Biochemist: Which surface of the target, a YncE family protein from Erythrobacteraceae, does the binder cover?

Structural biologist: An exposed strand edge and the strands and loops beside it. The binder pairs its first strand with that edge, flanked by a helix and a second strand. All structures and binding effects here are computed, not measured, and may be mistaken.

Biochemist: The target sequence is: MSPDGSQLWVSSNRDNVAYRLDPDTLEVRAEVPTGKVPIRLAMHPGGDYVVSSNYGSGDLTVIDTSTDTVERTIPVSGSSEVAQVTLVFSEDGTRLYAAETATDTIAEVDFASGEVLRRLPTGPGDDGLAVID

The binder starts as: GRKYVLIVSLQDLTREELKIIAEKLRKVLKKARKNGMSKEEMLRELEELLEELYEEYGISPRDVDIRGFVIEQ

The predicted pose of the binder on its target:
Amino acid sequence: MSPDGSQLWVSSNRDNVAYRLDPDTLEVRAEVPTGKVPIRLAMHPGGDYVVSSNYGSGDLTVIDTSTDTVERTIPVSGSSEVAQVTLVFSEDGTRLYAAETATDTIAEVDFASGEVLRRLPTGPGDDGLAVID
Amino acid sequence: GRKYVLIVSLQDLTREELKIIAEKLRKVLKKARKNGMSKEEMLRELEELLEELYEEYGISPRDVDIRGFVIEQ
């Protein structure tokens, strides 16, 4: 159970972890293992999940912020050659969009099931996904 | 109230650079909680922080991704 409402999360590509820091003291509160090269993080709108986009393993690590533990891993691109980078939640939190920059697609993922619903074409090298809130 | 979440993703940063970013983020969170920042104000603060990190410390925006979230309670 989080003692306050504020959260500070830092991923480390080198260490393949997501750190949770105390927002007042900066002490490491939790060290949560991810897939390889957790290059981006996204927060579910309710603050109850942090998700890492793992460039190296081509998957997503879903972290439960109430326990600071991995809930599940969602396979997406499956390969570092796809260059899976930017990750954003839809406004209602039901979808995740993962940029696959080497293939110029965006993987649309159903958050609840972990299913990759489809891949949407983008312009070349577009990893600048934005969430319209 | 509001909860404030800052998320940073680091690529190839040194411990010194990490310390600089962490201290700046702590100040942003403290300011956000004190002032009751809106989502728009948080985004503006983070854009200014990214500019400062590049201009003052030489930390490239390609090596760091910072996102801020405001969660209504």

What does p.Arg26Lys do in the binder's helix?

Structural biologist: Predicted affinity is essentially unchanged, so the starting design remains the baseline. Arginine rests against the target's Asp24 and Leu26. Lysine gives up the leucine but hydrogen-bonds to the Asp24 backbone, apparently an even trade.

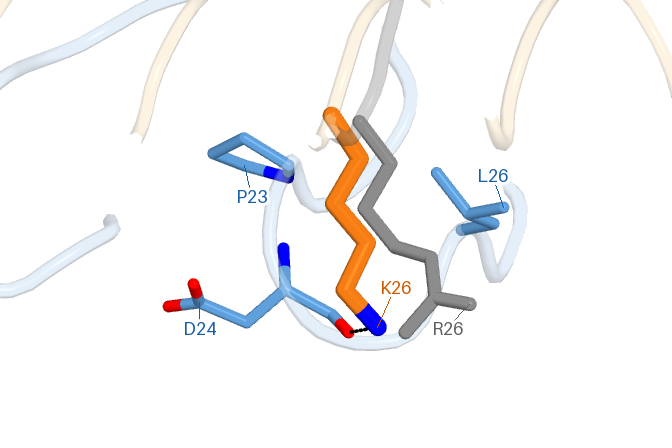
p.Arg26Lys near target Pro23, Asp24 and Leu26, with the old side chain gray, the new one orange and target residues blue. Only one of the repeated predictions is pictured each time, with dashes for its possible hydrogen bonds; the text follows the consensus of the predictions, so the two can differ.

Biochemist: And p.Asp65Ser/p.Phe69Leu, in the second strand?

Structural biologist: The pair is expected to reduce affinity, and no reliable complex emerges. Asp65 forms a salt bridge with target Arg40, which serine cannot preserve, while Phe69 lies against target Met43. Either substitution could be responsible.

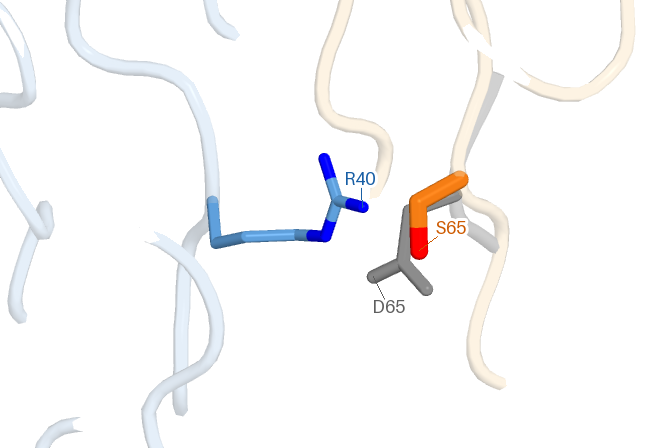
p.Asp65Ser beside target Arg40.

Biochemist: What about p.Arg67His on that strand?

Structural biologist: Predicted affinity decreases, with the binding mode uncertain. Although Arg67 sits near the like charge of target Arg40, it hydrogen-bonds to the target's Leu87 backbone. Histidine may be too short to reach.

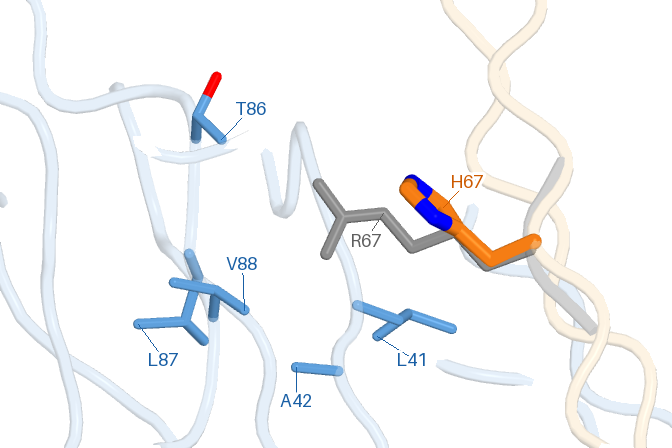
p.Arg67His with target Leu41, Ala42, Thr86, Leu87 and Val88.

Biochemist: How does p.Val5Ser/p.Arg67Trp fare?

Structural biologist: The predicted effect is negative, without a dependable pose. Serine offers less nonpolar surface where Val5 meets target Gln7 and Met43, and tryptophan replaces the flexible arginine with a rigid ring. Their effects cannot be separated.

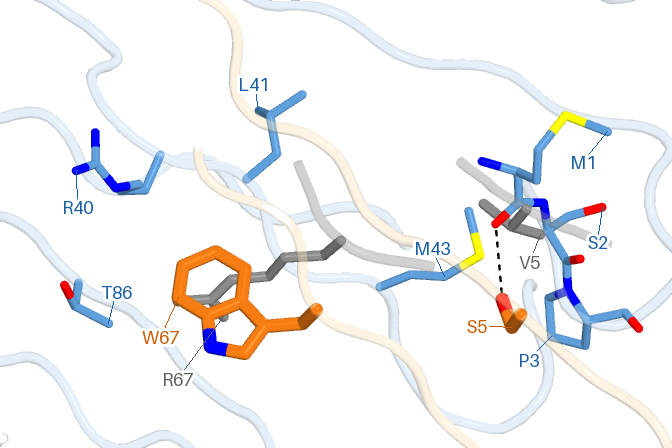
p.Val5Ser/p.Arg67Trp with target residues including Arg40, Leu41, Met43 and Thr86.

Biochemist: Back in the helix, what does p.Lys30Arg do?

Structural biologist: It is expected to leave affinity about the same. Lysine has no persistent target contact, whereas arginine forms a salt bridge and a hydrogen bond with target Asp24. Competition from water may cancel their benefit.

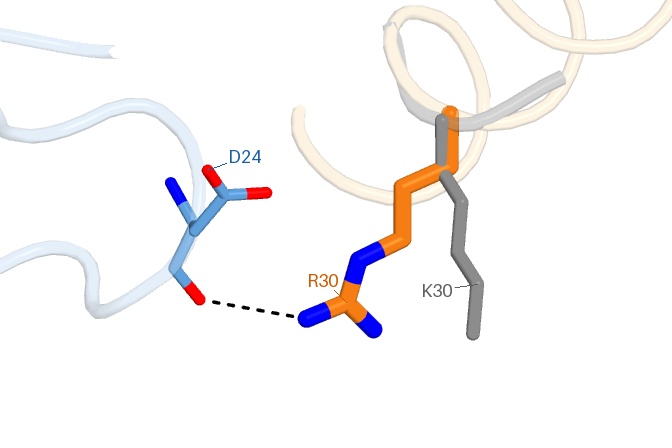
p.Lys30Arg beside target Asp24.

Biochemist: And p.Leu6His/p.Leu29Phe?

Structural biologist: Predicted affinity falls, and the binder has no clear placement. Leu6 pairs through its backbone with target Gln7 and Trp9, while the helix's Leu29 touches target Pro23. A polar ring on the strand or a bulkier group on the helix could disturb that arrangement.

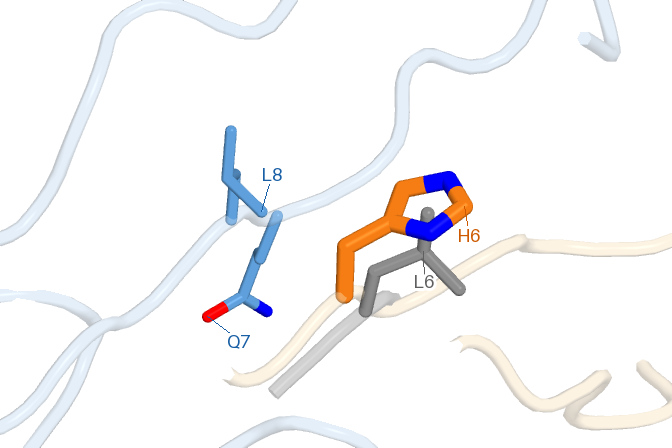
p.Leu6His near target Gln7 and Leu8.

Biochemist: What about p.Lys3Arg/p.Gln11Leu, at opposite ends of the first strand?

Structural biologist: Together they are expected to enhance affinity, and this variant becomes the baseline. Arg3 keeps lysine's contact with target Gly5, reaches Asp4 and hydrogen-bonds to the Gly46 backbone. In the binder's loop, Gln11 only grazes target Asn13 and Ile39, whereas leucine settles against the nonpolar Ile39. Binder Asp12 also gains a salt bridge with target Arg14. Neither substitution can take sole credit.

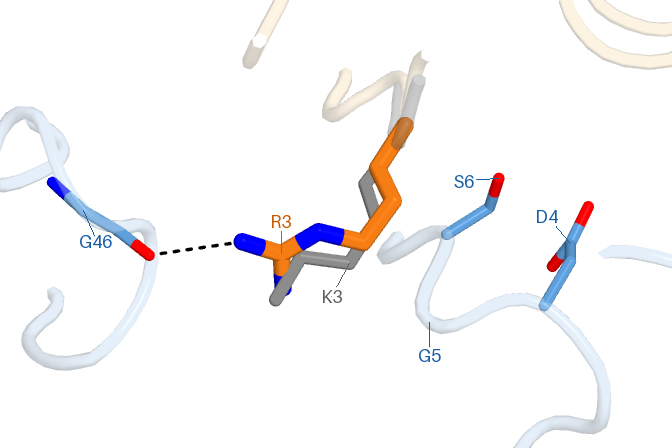
p.Lys3Arg with target Asp4, Gly5, Ser6 and Gly46.

Biochemist: What happens with p.Phe69Ser?

Structural biologist: The predicted effect is neutral, so phenylalanine stays. Serine scarcely reaches target Met43, suggesting that the ring's contact contributes little. That points tentatively to the loss of binder Asp65 in the earlier pair.

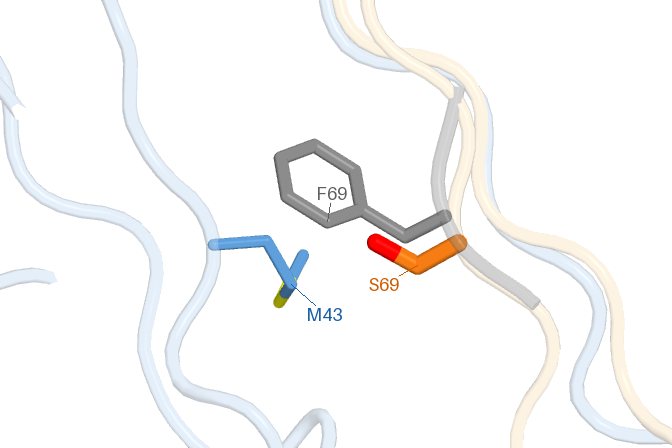
p.Phe69Ser beside target Met43.

Biochemist: And p.Leu25Lys, in the helix?

Structural biologist: Predicted affinity decreases sharply, and no trustworthy pose is found. Leu25 nestles against target Leu8. Lysine probably forces a charge into a hydrophobic contact with nothing to compensate it.

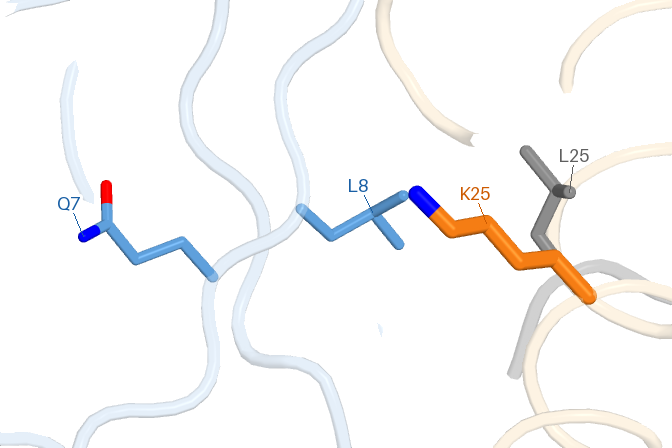
p.Leu25Lys, laid onto the earlier design's pose, near target Gln7 and Leu8.

Biochemist: What of p.Leu29Tyr/p.Arg33Gly, further along?

Structural biologist: The predicted effect is strongly negative, with the complex poorly defined. Leu29 contacts target Pro23, and Arg33 forms salt bridges with target Asp4 and Asp24. Tyrosine may crowd the interface, while glycine removes the charge and can loosen a helix.

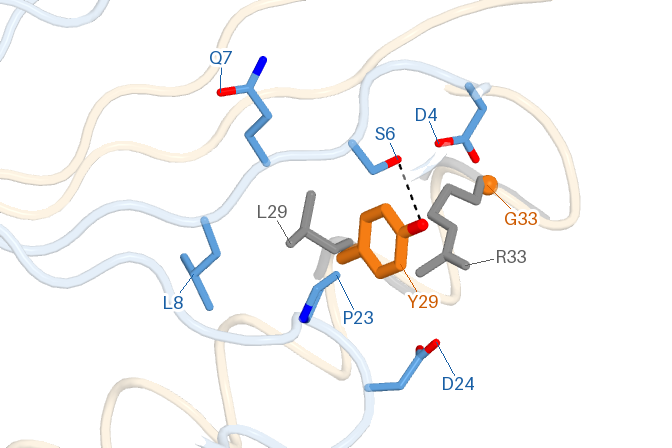
p.Leu29Tyr/p.Arg33Gly with target residues including Asp4, Leu8, Pro23 and Asp24.

Biochemist: How about p.Ser9Asp, in the first strand?

Structural biologist: It is expected to reduce affinity, and the pose is uncertain. Ser9 hydrogen-bonds to target Ser11 and the Leu41 backbone, and touches Arg40. Despite that nearby positive charge, a carboxylate may be too costly to bury here.

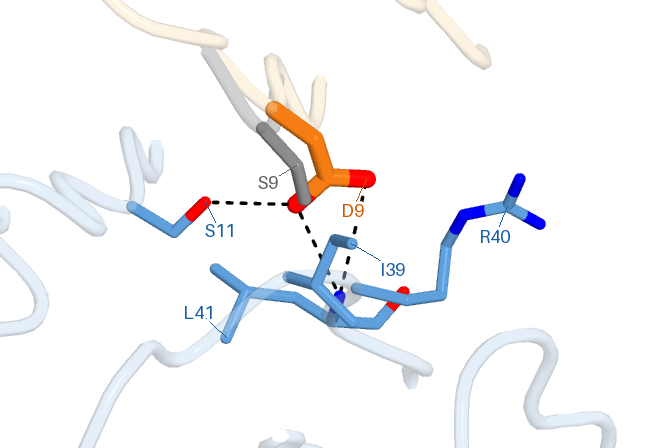
p.Ser9Asp among target Ser11, Ile39, Arg40 and Leu41.

Biochemist: And p.Arg33Ala?

Structural biologist: Predicted affinity holds steady, and the baseline stands. The salt bridges to target Asp4 and Asp24 vanish, as does binder Arg3's contact with Asp4, which alanine only brushes. Those bridges seem dispensable, so the earlier loss more likely reflects Tyr29 or glycine's flexibility.

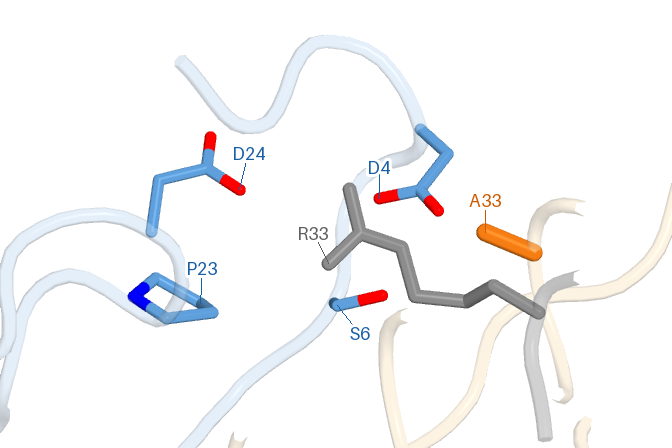
p.Arg33Ala near target Asp4, Ser6, Pro23 and Asp24.

Biochemist: What does p.Leu6Met/p.Phe69Ile do?

Structural biologist: It is expected to reduce affinity greatly, leaving no credible pose. Binder position 69, beside target Met43, tolerates serine, so suspicion falls on position 6, though isoleucine is not cleared. Leu6 binds the target through its backbone, so the contacts do not explain the loss.

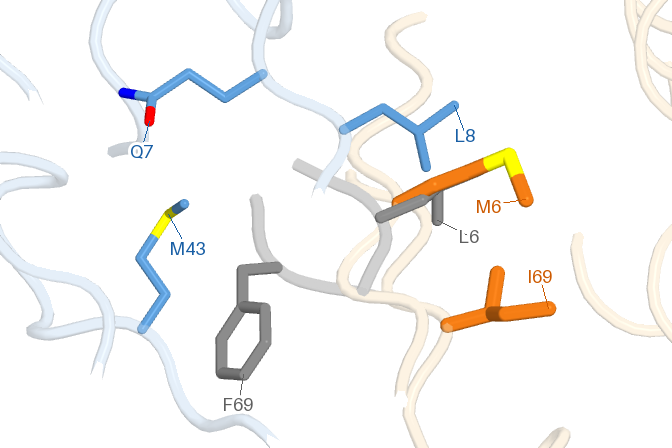
p.Leu6Met/p.Phe69Ile with target Gln7, Leu8 and Met43.

Biochemist: And p.Arg26Tyr?

Structural biologist: The predicted effect is negative, and the binder's position is unresolved. In this baseline, arginine hydrogen-bonds to the target's Asp24 backbone and lies against Asp24 and Leu26. Since lysine is tolerated, this acidic loop may prefer a flexible, positive side chain to a ring.

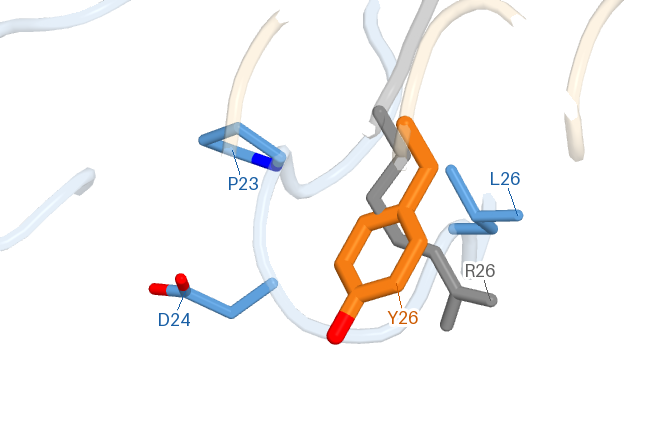
p.Arg26Tyr near target Pro23, Asp24 and Leu26.

Biochemist: What about p.Ser9Val?

Structural biologist: Predicted affinity increases, making this the new baseline. Valine trades serine's hydrogen bonds for packing against target Ile39, Arg40 and Leu41. Next door, binder Leu10 now pairs backbone to backbone with target Ser11 and Asn13. A nonpolar, strand-favoring residue seems to fill the site and extend the pairing, which also fits aspartate's poor showing.

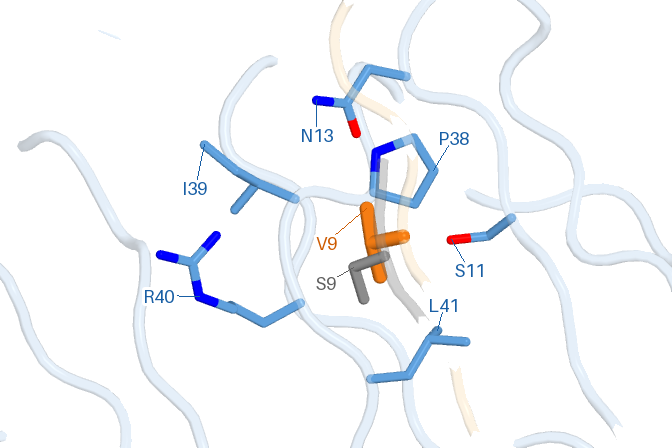
p.Ser9Val with target residues including Ser11, Ile39, Arg40 and Leu41.

Biochemist: And p.Ile7Leu, on the same face of that strand?

Structural biologist: The predicted effect is strongly positive, and leucine joins the baseline. In the preceding baseline, isoleucine touches only target Leu41, while leucine reaches Trp9, Leu41, Ala42, Met43 and Val50. The side chains are the same size, so branching further from the backbone probably fits this hydrophobic pocket better. Binder Asp12 also gains a hydrogen bond to target Asn13.

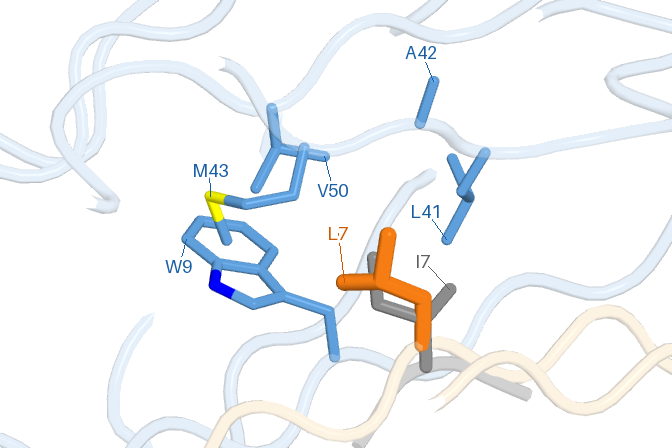
p.Ile7Leu among target Trp9, Leu41, Ala42, Met43 and Val50.

Biochemist: What does p.Val9Ser do in this background?

Structural biologist: Predicted affinity drops steeply, so valine stays. Serine recovers its hydrogen bonds to target Ser11 and Leu41, but valine's packing on Ser11, Ile39, Arg40 and Leu41 disappears. Binder Leu10 loses its backbone pairing with target Ser11 and Asn13, though it still hydrogen-bonds to Asn13, and binder Leu11 moves against Ile39. Packing and strand pairing appear to outweigh serine's polar contacts.

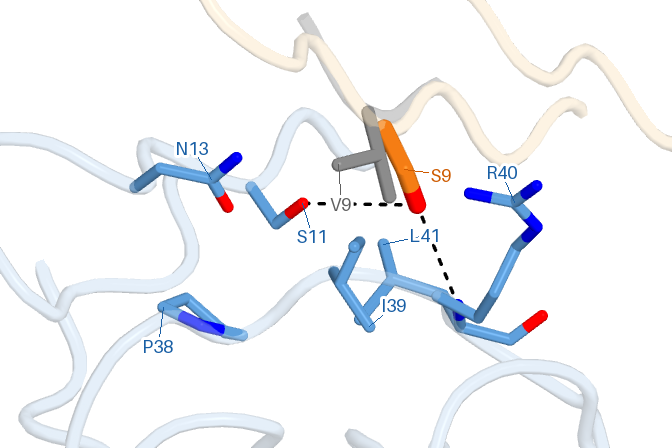
p.Val9Ser with target residues including Ser11, Asn13, Ile39, Arg40 and Leu41.

Biochemist: And p.Ile71Arg, in the second strand?

Structural biologist: It is expected to reduce affinity substantially. Arginine keeps isoleucine's contact with target Gly46 and adds hydrogen bonds to the Pro45 and Gly46 backbone. Elsewhere, however, binder Leu10 loses target Ser12, and binder Asp12 loses its hydrogen bonds to target Asn13. The local gain may shift the binder at the expense of those contacts.

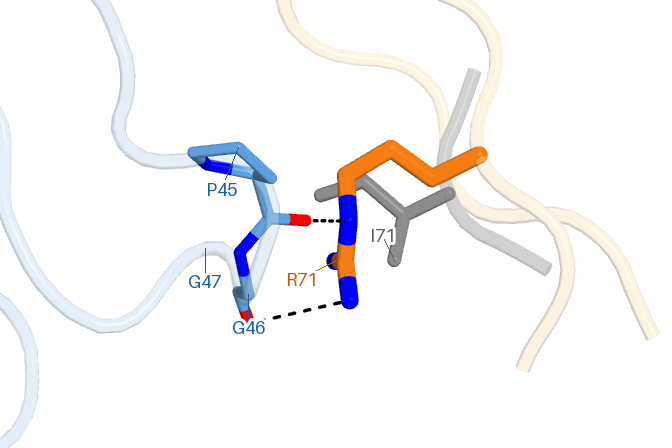
p.Ile71Arg beside target Pro45, Gly46 and Gly47.

Biochemist: Which design comes out best overall?

Structural biologist: The one carrying p.Lys3Arg/p.Ile7Leu/p.Ser9Val/p.Gln11Leu. Its modelled interface is confident, and its predicted affinity is far above the starting design's.

Its sequence is: GRRYVLLVVLLDLTREELKIIAEKLRKVLKKARKNGMSKEEMLRELEELLEELYEEYGISPRDVDIRGFVIEQ

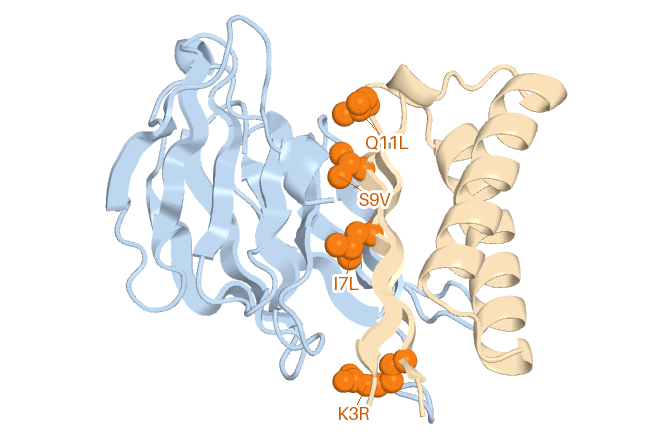
The whole final complex, with the target pale blue, the binder pale orange and side chains that differ from the start as orange spheres.

Biochemist: So what does this target want from a binder?

Structural biologist: The predictions favor a strand paired along target Gln7 to Asn13, with well-fitted nonpolar side chains. Binder position 7 needs leucine for the pocket around target Trp9 and Leu41, and position 9 does best with valine beside target Ile39. Binder Arg3 and Leu11 help as a pair. In the helix, the predictions favor Leu25 against target Leu8 and arginine or lysine at position 26. In the second strand, they support keeping Arg67 and Ile71. The case for binder Val5, Leu6, Leu29 and Asp65 is weaker, since they change only alongside other residues.

On the binder, avoid serine or aspartate at 9, lysine at 25, tyrosine at 26, histidine at 67 and arginine at 71. Salt bridges from positions 30 and 33, and the ring at 69, are predicted to matter little. Here the models reward hydrophobic fit and continuous backbone pairing more than extra polar contacts at the rim.